Designing a helical minibinder against a HicB antitoxin

This site asks a binder to cover exposed hydrophobic side chains while accommodating the glutamates, aspartates and lysines around them, whose charges are costly to take out of water. The target is a HicB family antitoxin from a type II toxin-antitoxin system of Polynucleobacter.

Target sequence: MFRYPAILSKDGRNILVTFPDVPEAITFGKNESEALDKAIEALETGLSFYVDSRKPLPKPSRAKRGQKLISPSALESAKLGIYQAMMDQGIKKTELARRLGWHMPQIDRLFDLKHSSKFDQIESAANALGCHIEITVAA

Starting 66-residue binder: GLALSKEFMESLNPAEAKEYAEIFEKIIELRKARRKSSPEERKEDAKELKEQEKVLKKLEEIRKRR

Structure prediction before any mutation:
């Protein structure tokens, strides 16, 4: 699960949002509601820098008092999970493509967090890494 | 892709963070608009790379003020 603490702080008339674990993700809003809405997209974009650079994803810290927990969308969280599994196993994109019988553009789209990959492709990629996707819809 | 010094990013004060964030938000908007595999997407990639270059230049300007 990719839940990252966010720090909201007043800076004049604005609320600045920073992520202790993802220092690249910085945004601001006129009020808390706007700042929190923008925080999700800032987090997603900040994490994409790590995927694009083939770096390990930052590990989420525990939220301290007053910090907000922010998560990427469910789709991006699933794709980040596949990326993390690939990195943990030391498997490169070309090997994953070979296991799936995919051309390289299909693998590139999988790791493009803004691309709306189909769920059956996400599940197939997870299976090719020896992983199983579990889904919980909670109220 | 864009590689930033985590330590330097952590050192930004609020005013510096807002200068960075203004450029970073343009990158957010470009990524939101992106559609993979289209000619239009290739143009968006080039625009994003230009904004990433502006981030690096802005951070160097901040470093020189110190």
């Amino acid at each position: 699960m990719f839940r990252y603490p966010a720090i909201l702080s007043k800076d004049g008339r604005n609320i600045l949002v920073t992520f202790p674990d993802v220092p690249e993700a910085i945004t601001f809003g006129k009020n808390e509601s706007e700042a929190l809405d923008k925080a999700i997209e800032a987090l997603e974009t900040g994490l994409s820098f790590y995927v694009d650079s083939r770096k390990p994803l930052p590990k989420p810290s525990r939220a301290k008092r007053g910090q907000k927990l922010i998560s990427p969308s469910a789709l991006e969280s699933a794709k980040l999970g596949i990326y993390q599994a690939m990195m943990d196993q030391g498997i490169k994109k070309t090997e994953l493509a070979r296991r799936l019988g995919w051309h390289m553009p299909q693998i590139d789209r999988l790791f493009d967090l803004k691309h709306s990959s189909k769920f059956d492709q996400i599940e197939s990629a997870a299976n090719a890494l020896g992983c199983h996707i579990e889904i919980t819809v909670a109220a | 892709g864009l590689a930033l010094s985590k330590e330097f990013m952590e050192s930004l004060n609020p005013a510096e963070a807002k200068e960075y964030a203004e450029i970073f938000e343009k990158i957010i908007e470009l990524r939101k608009a992106r559609r993979k595999s289209s000619p239009e997407e290739r143009k968006e990639d080039a625009k994003e790379l230009k904004e990433q270059e502006k981030v690096l230049k802005k951070l160097e300007e901040i470093r020189k003020r110190r």

All structures and binding effects here are computed rather than measured. The binder's second helix makes most of the starting contacts. Each step mutates the template, meaning the best design so far. Residues belong to the binder unless labelled as the target's.

Step 1. K6L/A17F/R31V/K36D is predicted to be strongly deleterious. No reliable complex emerges, so only the old contacts can guide us. R31, in helix 2, has a salt bridge to target D52 and a hydrogen bond to target S48, and valine can supply neither. Contacts with target P23, L16, I26 and H115 are also at stake, so the blame cannot be assigned.

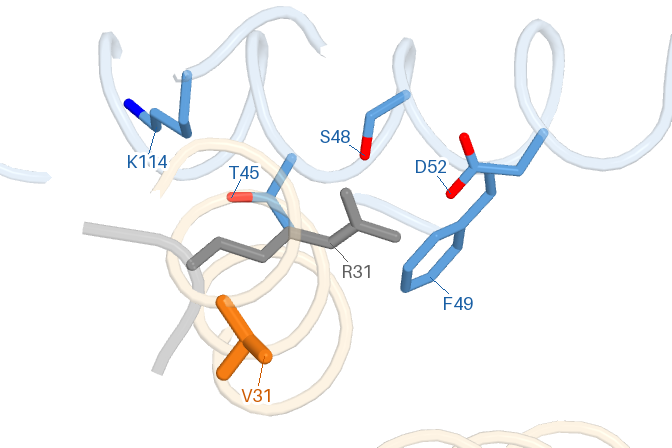
R31V laid onto the template's pose near target T45, S48, D52 and K114, with the old side chain gray, the new one orange and target residues blue. Only one of the repeated predictions is pictured each time, with dashes for its possible hydrogen bonds; the text counts only contacts that most of the models share.

Step 2. F24M alone has a large negative predicted effect. In the template, this helix 2 ring sits against target E24, A25, A42, T45 and F49, whereas the mutant cannot be placed with confidence. Methionine is also hydrophobic, so the patch probably favors the flat, rigid shape of phenylalanine.

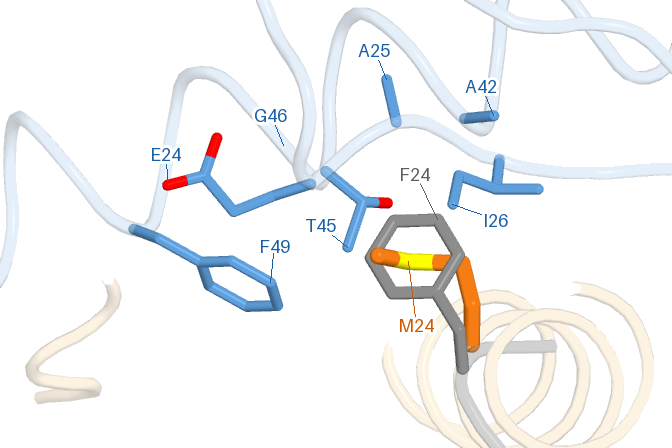
F24M among target E24, A25, A42, T45 and F49.

Step 3. Y20R/I28Y/R34N/K36V is far less likely to bind, by the model, and its pose is uncertain. The mutations remove a tyrosine that covers target I26 and hydrogen-bonds to the backbone of target E24, enlarge the side chain facing target A42, and give up a salt bridge to target D112. Any of these could contribute.

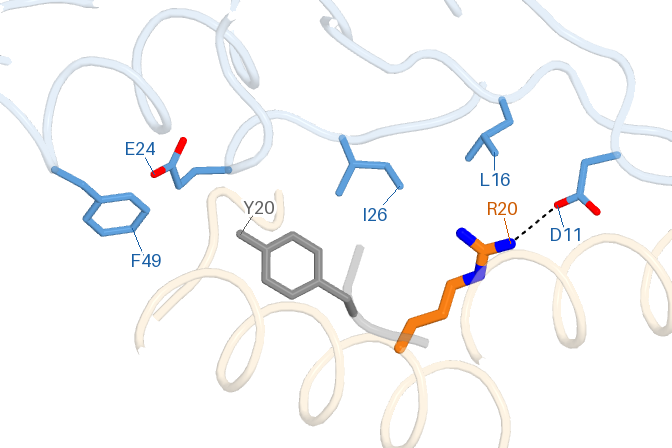
Y20R near target D11, L16, E24 and I26.

Step 4. With K6Y/A17M, the modelled interaction gets weaker. Y6, in helix 1, still meets target P23. M17 keeps target I26 but loses target L16, and E22 comes away from target F28. A longer side chain at 17 may disturb the seating of helix 2, though it is never tested alone.

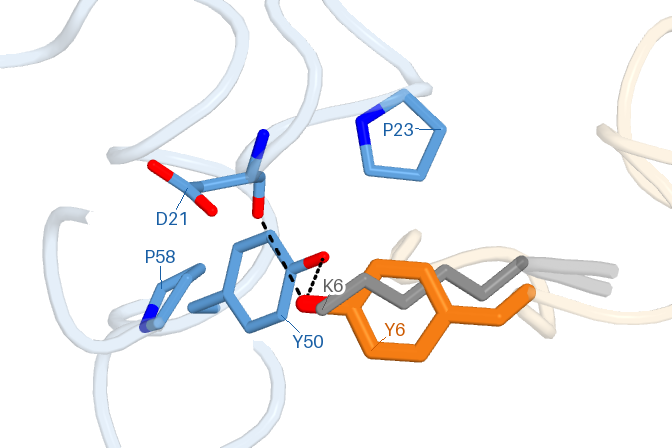
K6Y near target D21, P23, Y50 and P58.

Step 5. The predicted effect of E10M/F24N is negative. M10 retains the contact with target P23, but the small, polar N24 only grazes target E24, I26 and F49, and E25 loses its hydrogen bond to target T27. Given step 2, the missing ring is the likelier cause.

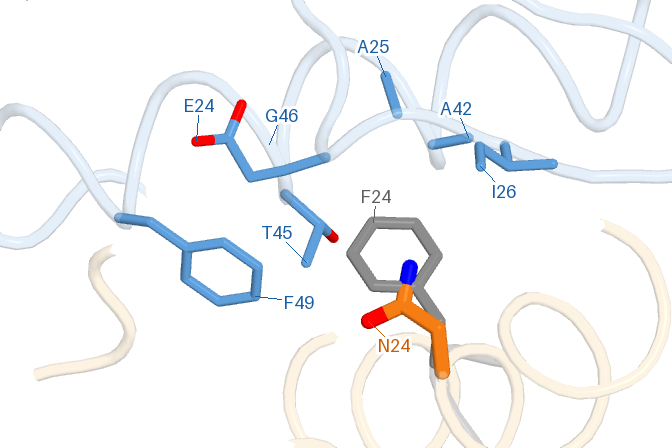
F24N beside target E24, I26, A42, T45 and F49.

Step 6. E10S/R31E/K32L/E41F is predicted to be deleterious. The binder adopts another pose, in which none of the new side chains keeps a lasting contact. R31 and K32 had paired with target D52 and E41, respectively, so reversing one charge and removing the other plausibly spoils the match to this acidic surface.

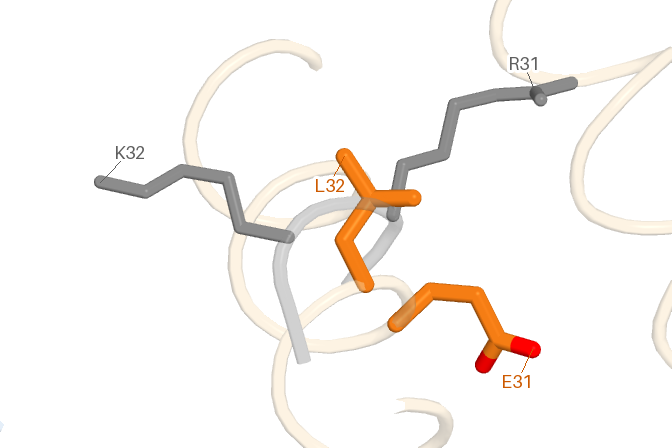
R31E/K32L, with the old binder laid onto the new pose and no target residue close enough to draw.

Step 7. K18R/R34F/R42Q/E44R is predicted to be beneficial and becomes the template. Position 34, late in helix 2, trades a salt bridge with target D112 for packing against target K114, whose long aliphatic stem can support a ring. R18 lets go of target F28, while Q42 and E44R's new arginine, both in helix 3, make no persistent contact. Elsewhere, R31 gains a hydrogen bond to target T45 and A3 reaches target K55. No single mutation can take the credit.

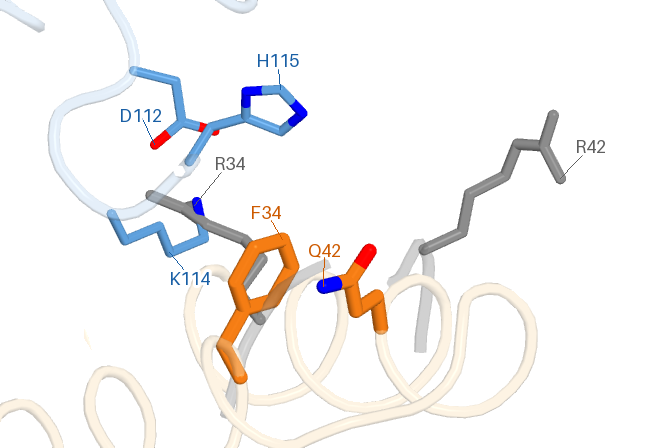
R34F/R42Q with target D112, K114 and H115.

Step 8. A21L/F24Q/R31I/F34M makes the modelled interaction much weaker, leaving no trustworthy pose. The rings at 24 and 34 both go, as do R31's hydrogen bond to target T45 and its salt bridge, now with target E76. The result agrees with the earlier F24 replacements, although the other mutations may add to it.

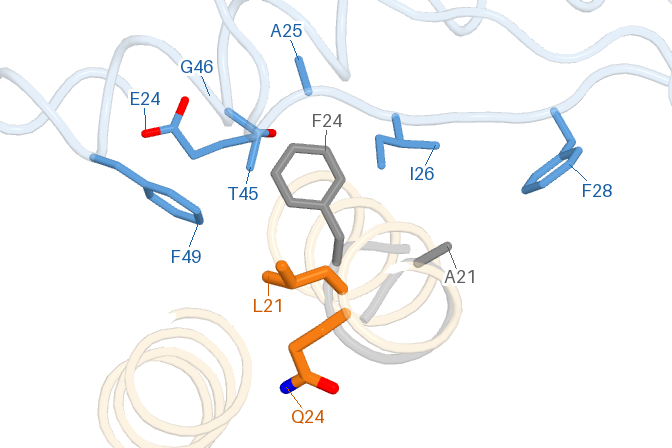
F24Q/A21L laid onto the template's pose near target I26, F28, T45 and F49.

Step 9. For L2Y/A21E, the predicted effect is strongly negative, and the model finds no convincing placement. L2, in the N-terminal loop, had rested on target F49, while A21 lay just within reach of target I26 and F28. A carboxylate beside those nonpolar groups could be costly, as could extra bulk at position 2.

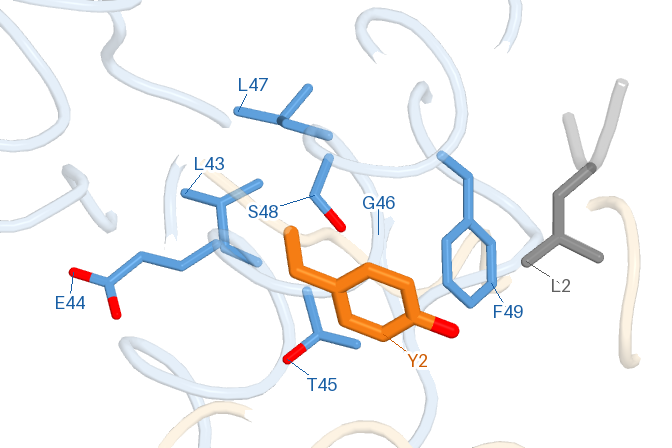
L2Y laid onto the template's pose beside the target helix from L43 to F49.

Step 10. By the model, I28L/K32L is much less likely to bind. The mutant has no dependable pose to inspect. In the template, the beta-branched I28 fits against target E41, A42 and T45, and K32 forms a salt bridge with target E41. Altered branching, the lost charge or both may be responsible.

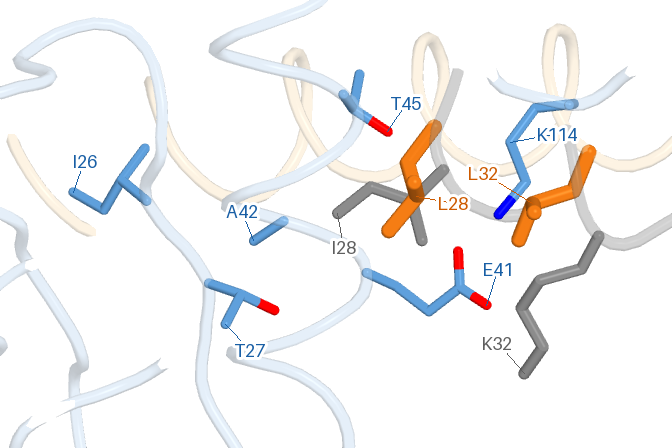
I28L/K32L near target E41, A42 and T45.

Step 11. With A3L/E25N, the modelled interaction gets stronger, and both mutations are carried forward. L3 keeps alanine's packing with target F49, Y50 and K55 and extends to target E24. N25 preserves the hydrogen bond to target T27 without the salt bridge to target K38, while R18 now pairs with target D11. Broader coverage by the loop may help, but the two effects are not separated.

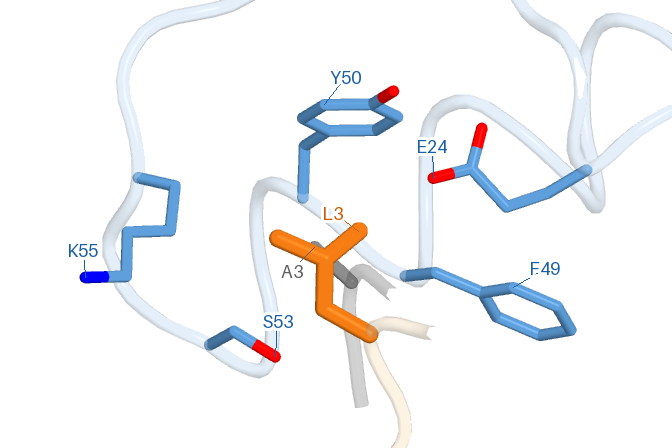
A3L among target E24, F49, Y50, S53 and K55.

Step 12. M9L/N25Q/R35K/K43A is predicted to be highly deleterious. Although mostly conservative, the set shifts the binder to a different pose. Position 9 leaves target P23, E24 and I26, position 25 loses target T27, and position 35 loses its salt bridges to target E41 and E76. Position 43 has no stable contact before or after.

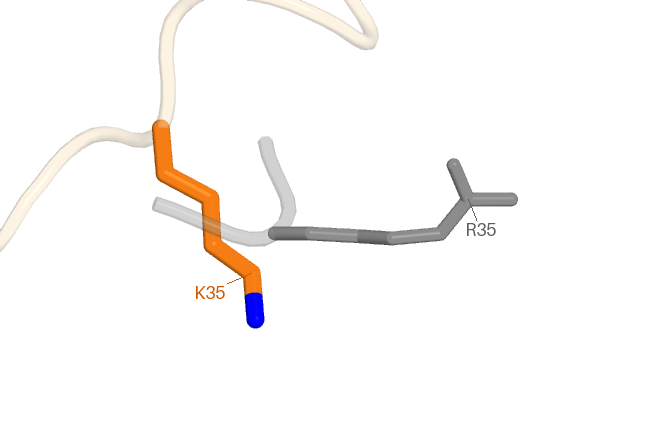
R35K, with the old binder laid onto the new pose and no target residue within drawing range.

Step 13. M9L by itself has a positive predicted effect and joins the template. This helix 1 leucine holds target P23 and E24 but no longer reaches target I26, and L3 and L56 also lose some packing. The contacts do not explain the gain. Still, M9L alone evidently cannot account for step 12.

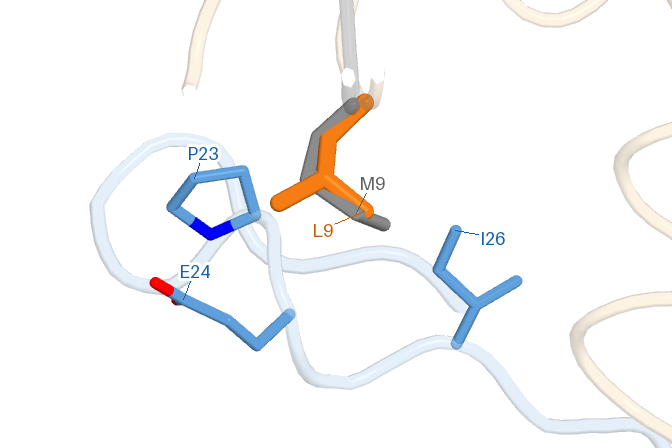
M9L beside target P23, E24 and I26.

Step 14. G1N/F24M/I28L/A46G is less likely to bind, by the model. M24 touches target I26, T45 and F49 but misses target E24, A25 and A42, which the ring had covered. L28 adds target K38, while R31 loses its salt bridge to target E76. Positions 1 and 46 had only glancing contacts, so the reshaped center of helix 2 is the main suspect.

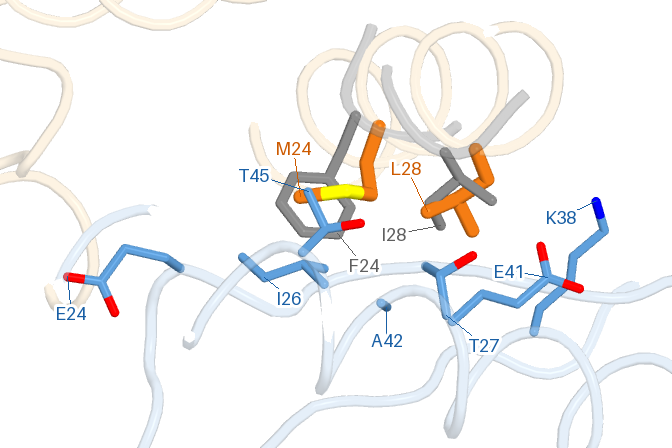
F24M/I28L with target I26, K38, E41, A42 and T45.

Step 15. A46W makes the modelled interaction far weaker. In helix 3, tryptophan only skims target K114, just as alanine does. However, R31 loses its polar bonds to target T45 and E76, and F34 leaves target H115. The bulky indole probably acts indirectly, by displacing neighboring interface residues.

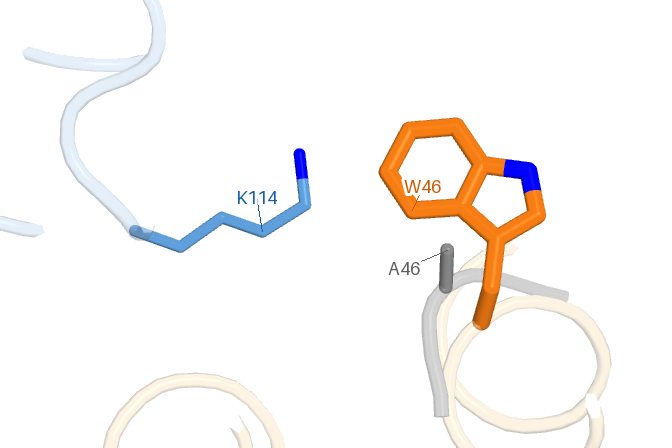
A46W next to target K114.

Step 16. R35K is predicted to be about neutral, and the template keeps arginine. At this end of helix 2, lysine retains the salt bridge to target E76 and the packing with target K114, exchanging a hydrogen bond to the backbone of target L113 for a salt bridge to target E44. Either cation seems to serve. Since this variant also carries M9L, the loss in step 12 points to N25Q, K43A or both.

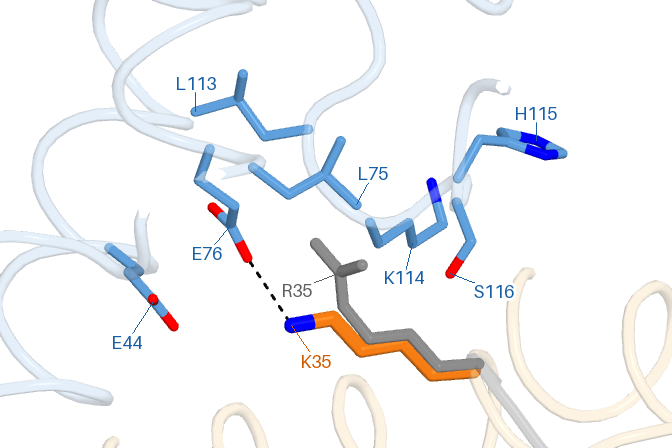
R35K near target E44, E76, L113 and K114.

The best design is the template from step 13, carrying A3L/M9L/K18R/E25N/R34F/R42Q/E44R. It is predicted to be far better than the start, and its interface is modelled with confidence.

Final sequence: GLLLSKEFLESLNPAEAREYAEIFNKIIELRKAFRKSSPEEQKRDAKELKEQEKVLKKLEEIRKRR

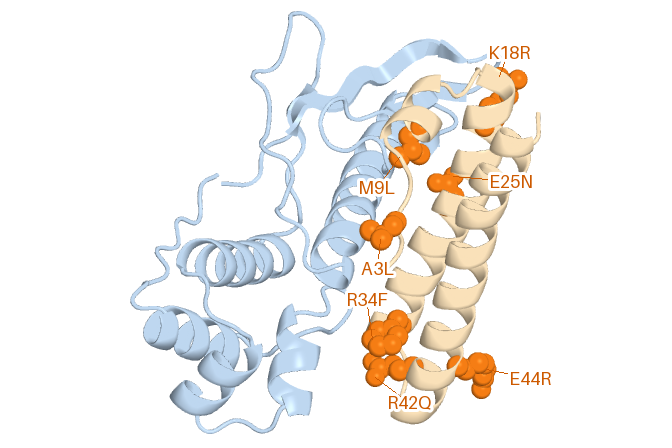
The final complex, with the target pale blue, the binder pale orange and side chains that differ from the start as orange spheres.

The predictions favor a helix centered on F24, whose ring covers the patch around target A25, A42, T45 and F49. Around it sit an aromatic hydrogen-bond donor at 20, a small alanine at 21, a short polar side chain at 25 for target T27, and isoleucine at 28, although these positions are tested only in combinations. Leucines at 2, 3 and 9 extend the nonpolar coverage, with the clearest evidence for L9, and F34 lies against target K114 and H115.

Toward the edges, the favored design offers positive charges to the target's acids: R18 for target D11, K32 for target E41, and R31 plus arginine or lysine at 35 for target E76. The predictions argue most directly against replacing F24 or crowding position 46, and more tentatively against enlarging position 21 or removing the positive charges at 31 and 32.